Researcher: The target is SseB protein N-terminal domain-containing protein from [Ruminococcus] lactaris.

Target sequence: MADYEKAVKEGRLTLPSSDQCSKIAATTFTDAPDGILEIVIPANIIFIEEGTFADLKDVEWYETEPDNPVYVSRDGVLFSEQETCLFAFPAGRTGIYPIPENVVRLAKDAFSESRLFKVIGMKERGMEQTDLPDTLVVE

Starting minibinder: MPRLPGESDRERRRREIREENRKYRPFHEKKLEPARVKIVKLRREHPELTDEQFAAVVREMALEYGATEEEAEHFADVYIEVFSR

The predicted pose of the binder on its target:
Amino acid sequence: MADYEKAVKEGRLTLPSSDQCSKIAATTFTDAPDGILEIVIPANIIFIEEGTFADLKDVEWYETEPDNPVYVSRDGVLFSEQETCLFAFPAGRTGIYPIPENVVRLAKDAFSESRLFKVIGMKERGMEQTDLPDTLVVE
Amino acid sequence: MPRLPGESDRERRRREIREENRKYRPFHEKKLEPARVKIVKLRREHPELTDEQFAAVVREMALEYGATEEEAEHFADVYIEVFSR
Repeated sequence: MADYEKAVKEGRLTLPSSDQCSKIAATTFTDAPDGILEIVIPANIIFIEEGTFADLKDVEWYETEPDNPVYVSRDGVLFSEQETCLFAFPAGRTGIYPIPENVVRLAKDAFSESRLFKVIGMKERGMEQTDLPDTLVVE
Repeated sequence: MPRLPGESDRERRRREIREENRKYRPFHEKKLEPARVKIVKLRREHPELTDEQFAAVVREMALEYGATEEEAEHFADVYIEVFSR
């Protein structure tokens, strides 16, 4: 169970982990409050269901502990599959984002709720997602 | 952006992103969402507009939905960048 009271006050949520917990289910954040600006993924979390972060509108940065064998953060964007999958783009970030050239797949809902003005590489590489905001220019 | 004393490169990059988000936060106010939708639609429907013509319409739409004159000018600058290369 995530500790939302502390997370909202501090703006940072570290995903729960233990010797017995290495997986994060898509329902983990169904009751999550607004105001979470950063998500930290512990090194022992090796499976997160795609779309788990879809409703976290305020996240500006995804971070991984450096020895996580599955997930990596590059400039706060969460990647998996040895950086070939863009797992989650932080929806609270704005601007124009060129998807790194090595990315060949987007996880389910990776750009959900995005505040970007434009994303580059999604349509041109045939990776276009549905249900994106009408305010987002997709190239 | 220069690092602050004791700040790592990662911390500086994170602060950079946070400052960029704060710069554009007024554009993402709910009252301006209809303007943002219309601007994207306008550019798609009228690719023939010059940047000057497009900027003028963007400014007018932003003002119509409650932006200040300064915000409207920034709105126009942003959307010129969005639709340029």

Modeller: Every structure and binding outcome here is a computed prediction, not a measurement.

Researcher: What does Val78→Tyr do, in the binder's fourth helix?

Modeller: It is expected to hurt. Valine rests against target Phe117. Tyrosine keeps that contact and hydrogen-bonds to the backbone of target Gly95, but binder Tyr24 loses touch with Phe117. The larger ring may disturb the packing there.

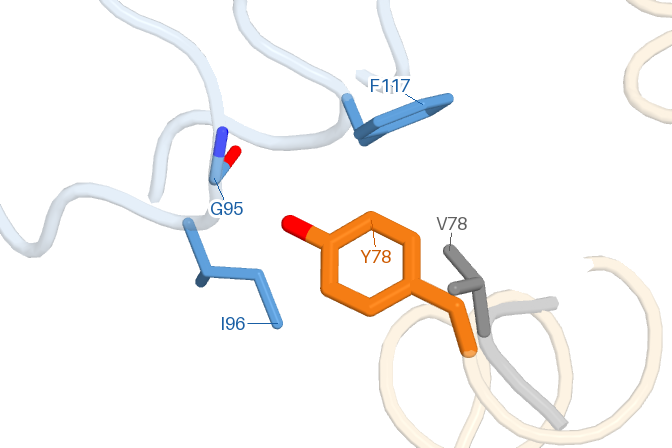
Binder Val78→Tyr near target Gly95, Ile96 and Phe117, with the old side chain gray, the new one orange and target residues blue. Here and below, any dashes link polar atoms that lie close in one sampled model; the text counts only contacts that most of the models share.

Researcher: And Val40→Ala, in the second helix?

Modeller: This is expected to hurt badly. Valine reaches target Val137, whereas alanine meets only target Thr135, and binder Phe27 comes off target Phe117. Alanine is probably too short to sustain the hydrophobic contact.

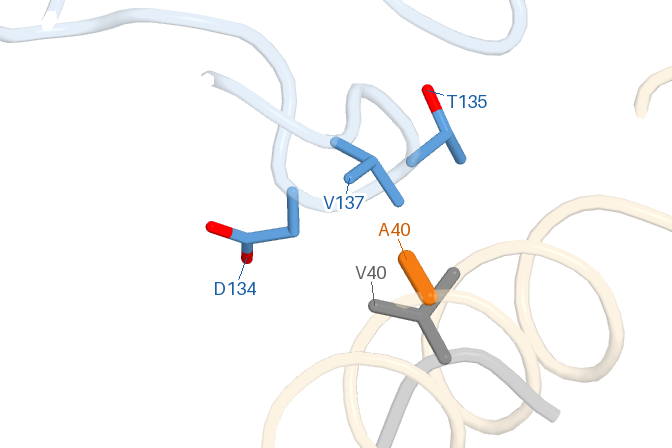
Val40→Ala beside target Asp134, Thr135 and Val137.

Researcher: What about Asn21→Pro/Tyr24→His, in the first helix?

Modeller: The pair is expected to hurt greatly. Asn21 hydrogen-bonds to target Glu60 and the backbone of target Gly92 and Thr94, while Tyr24 lies against target Thr94 and Phe117. All of this disappears as the binder shifts, leaving proline against target Glu10. Either mutation could be responsible.

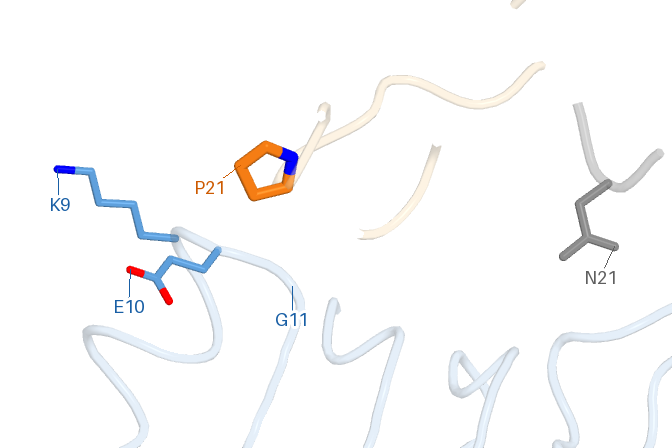
Asn21→Pro near target Lys9, Glu10 and Gly11, with the old binder overlaid on the new pose.

Researcher: How does Val82→Met fare, in the fourth helix?

Modeller: It is expected to hurt severely. Valine nestles among target Phe117, Lys118 and Val137. Methionine keeps the backbone hydrogen bond to Lys118 but trades Val137 for target Ile96, which binder Glu81 no longer touches. The site seems to suit a compact, branched side chain.

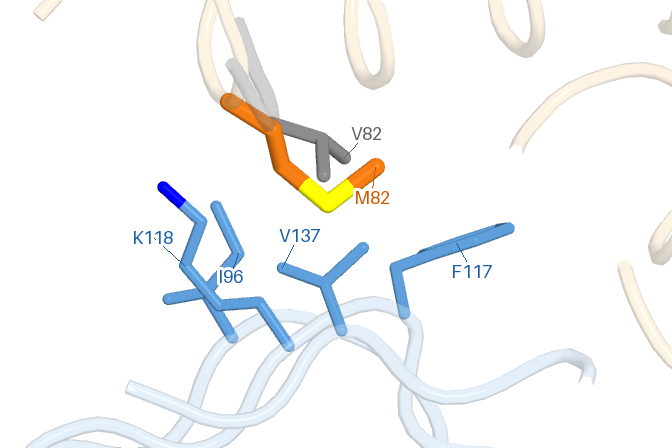
Val82→Met among target Ile96, Phe117, Lys118 and Val137.

Researcher: What happens with Arg10→Leu/His28→Arg, both in the first helix?

Modeller: Little change is expected. Leu10 swaps a salt bridge with target Glu63 for contact with target Trp61. Arg28 loses histidine's hydrogen bonds to target Thr94 and Arg115 and brings like charge near the latter. Binder Arg18 gains a salt bridge with target Glu38, so gains may offset losses.

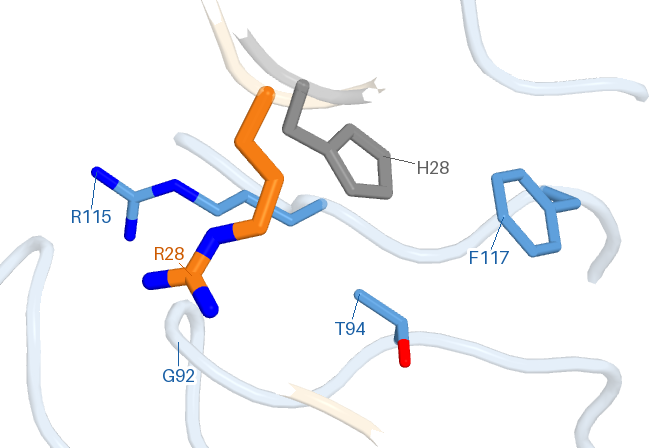
His28→Arg beside target Gly92, Thr94, Arg115 and Phe117.

Researcher: And Glu33→Lys/Val40→Ile, in the second helix?

Modeller: These are expected to help, and the mutant becomes the incumbent. Lys33 settles against target Thr135, which glutamate only grazed. Ile40 keeps target Val137 and also reaches Thr135. Fuller coverage of this patch plausibly explains the gain, though neither mutation can be credited alone.

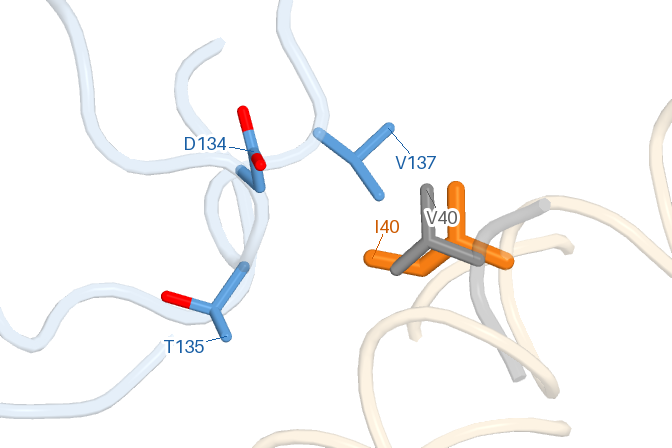
Val40→Ile beside target Asp134, Thr135 and Val137.

Researcher: On that background, what does Asn21→Pro do by itself?

Modeller: It is expected to hurt drastically. The models give no reliable binding arrangement, so new contacts cannot be read. Proline lacks the side-chain amide that bonds to target Glu60, Gly92 and Thr94, and it tends to bend helices. Both may matter.

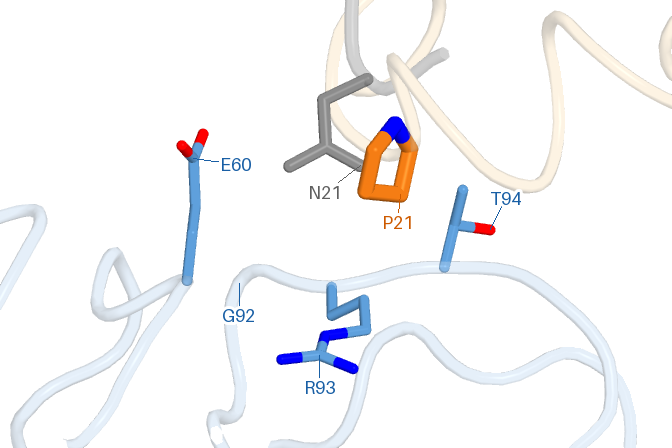
Asn21→Pro near target Glu60, Gly92, Arg93 and Thr94, with the mutant overlaid on the earlier pose.

Researcher: What about Val57→Lys, in the third helix?

Modeller: It is expected to help, so it joins Lys33 and Ile40 in the incumbent. Neither residue at 57 touches the target consistently. Elsewhere, binder Ile17 gains contact with target Glu60 and binder His28 leaves target Phe117. The contacts offer no clear explanation.

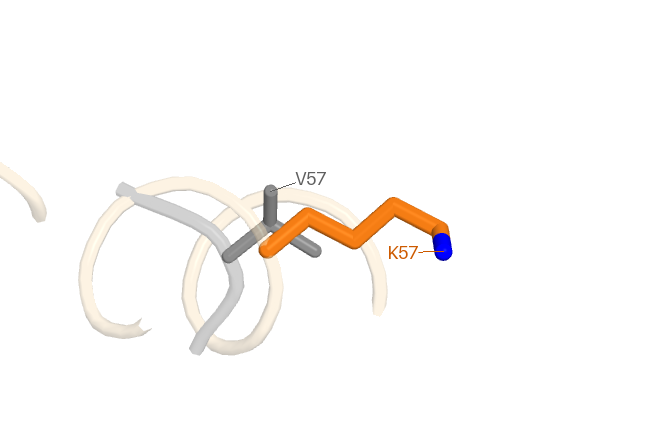
Val57→Lys, with no target residue close enough to draw.

Researcher: How does Asn21→Pro/Tyr24→His fare on this incumbent?

Modeller: The pair is expected to hurt. The binder shifts, and neither new residue holds onto the target, so the Asn21 hydrogen bonds and Tyr24 packing vanish. Binder Arg36 bonds to the backbone of target Leu116, apparently without making up the loss.

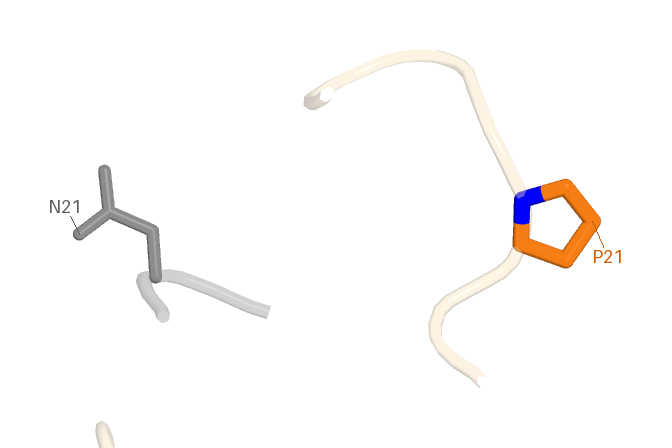
Asn21→Pro, with the old binder overlaid on the new pose and no target residue close enough to draw.

Researcher: And Glu20→Leu/Phe27→Met, in the first helix?

Modeller: The expected effect is about neutral. Leucine only brushes target Thr94, where glutamate rested, while methionine takes over phenylalanine's contact with target Phe117. That suggests a flexible hydrophobic side chain can serve at 27, at least in this pairing.

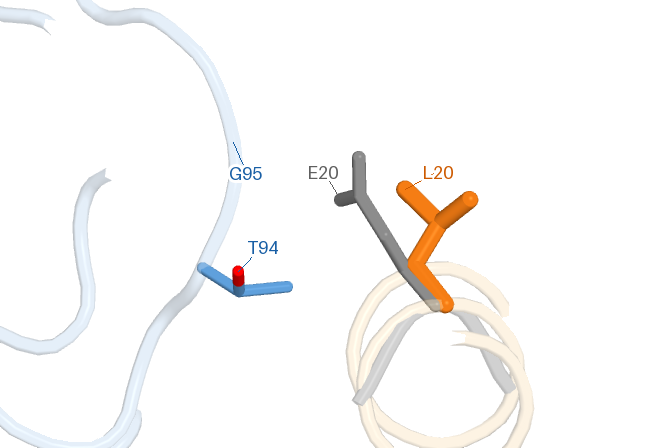
Glu20→Leu beside target Thr94 and Gly95.

Researcher: What does Arg12→Phe/Asn21→Pro do, in the same helix?

Modeller: It is expected to hurt heavily. Position 12 has no lasting target contact either way. Pro21 touches target Arg93, with a backbone hydrogen bond to target Thr94, but the bonds to target Glu60 and Gly92 are gone. Proline is the likelier cause, given its predicted effect alone.

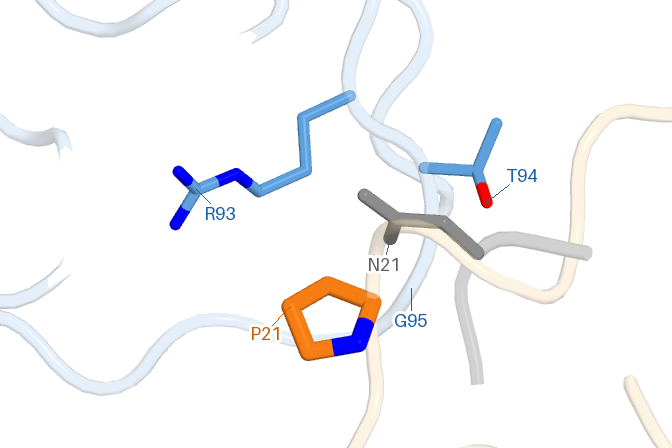
Asn21→Pro near target Arg93, Thr94 and Gly95, with the old binder overlaid on the new pose.

Researcher: What about Ser8→Thr/Lys57→Val, pairing a loop mutation with a reversion?

Modeller: Together they are expected to hurt. Neither position engages the target, before or after. Binder Ile17 loses target Glu60, and binder Arg36 loses its hydrogen bond to the backbone of target Thr135. This fits an indirect benefit from Lys57, although Thr8 may contribute.

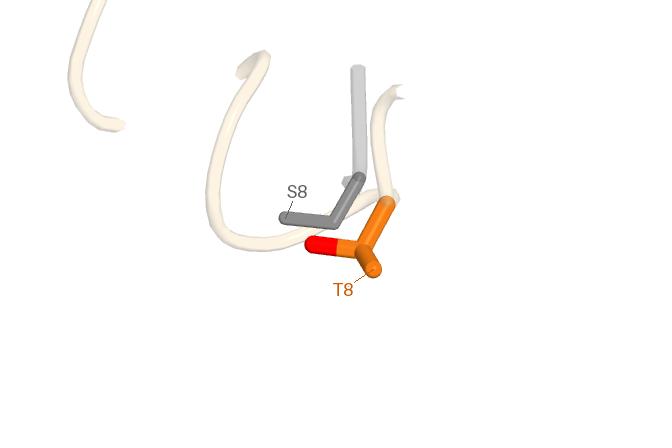
Ser8→Thr, with no target residue close enough to draw.

Researcher: And Arg18→Pro/Asn21→Val, in the first helix?

Modeller: This mutant is expected to hurt binding. Arg18 only skims target Glu60, whereas proline lies against target Trp61. Val21 touches target Arg93, but its nonpolar side chain cannot replace asparagine's hydrogen bonds. That loss, helix strain from proline, or both could be responsible.

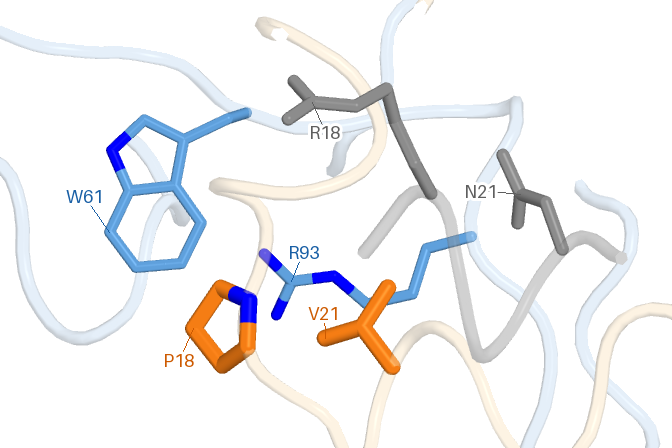
Arg18→Pro/Asn21→Val near target Trp61 and Arg93, with the old binder overlaid on the new pose.

Researcher: How does Arg14→Phe/Asn21→Ser fare, also in that helix?

Modeller: It is expected to hurt. Arg14 forms a salt bridge with target Glu38 and leans on target Trp61. In the mutant the binder shifts, putting Phe14 against target Ile96, Pro98 and Ile120, and Ser21 against target Phe117. Binder Arg10 and Arg13 also lose their salt bridges. These polar contacts probably help position the helix.

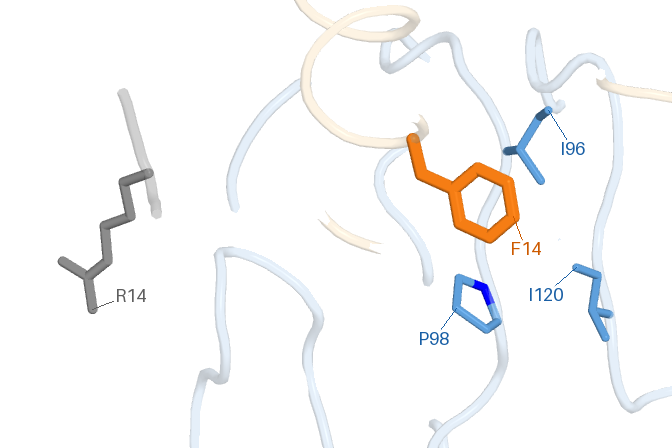
Arg14→Phe near target Ile96, Pro98 and Ile120, with the old binder overlaid on the new pose.

Researcher: What about Arg22→Glu, next to Asn21?

Modeller: No real difference is expected. Neither side chain makes a persistent target contact, which is presumably why reversing the charge matters so little.

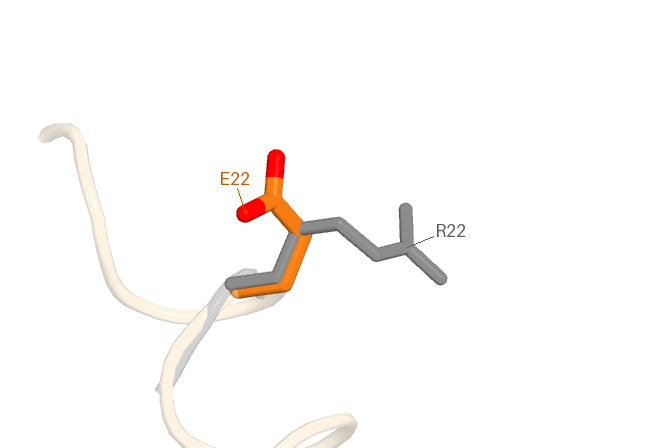
Arg22→Glu, with no target residue close enough to draw.

Researcher: And Val82→Asp, in the fourth helix?

Modeller: It is expected to hurt sharply. No dependable binding arrangement emerges. Aspartate would put a charge where valine meets hydrophobic target Phe117 and Val137, likely a costly place to shed water.

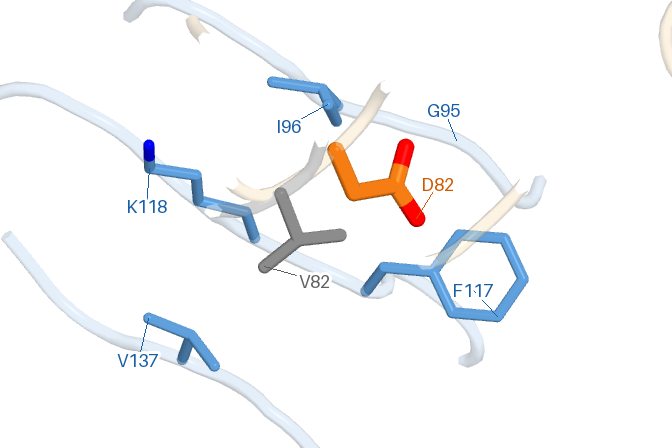
Val82→Asp near target Ile96, Phe117, Lys118 and Val137, with the mutant overlaid on the earlier pose.

Researcher: Which design comes out best overall?

Modeller: The one carrying Glu33→Lys/Val40→Ile/Val57→Lys, which has a confidently modelled interface and is predicted to bind better than the start.

Final sequence: MPRLPGESDRERRRREIREENRKYRPFHEKKLKPARVKIIKLRREHPELTDEQFAAKVREMALEYGATEEEAEHFADVYIEVFSR

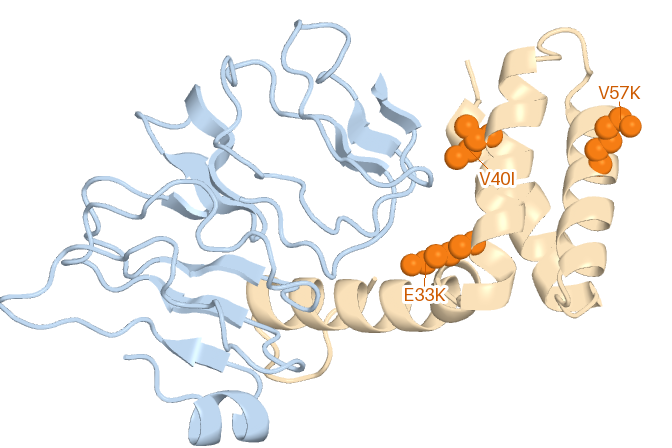
The whole final complex, with the target pale blue, the binder pale orange and side chains that differ from the start as orange spheres.

Researcher: What does this target want from a binder?

Modeller: The predictions favor polar contacts along the first helix. Binder Asn21 supplies an amide for target Glu60 and the backbone of target Gly92 and Thr94. Binder Arg10, Arg13 and Arg14 pair with target Glu63, Asp75 and Glu38, respectively, and join binder Ile17 against target Trp61, though Arg10 appears replaceable.

They also favor closely fitted hydrophobic side chains around target Phe117 and Val137, from binder Tyr24, Phe27, Ile40, Val78, Val82 and Phe83. In the binder, valine is preferred at 78 and 82, isoleucine at 40 alongside Lys33, and lysine at 57 for reasons that remain unclear.

The predictions argue against replacing binder Asn21, especially with proline, shrinking position 40 to alanine, enlarging 78 to tyrosine, or putting methionine or aspartate at 82.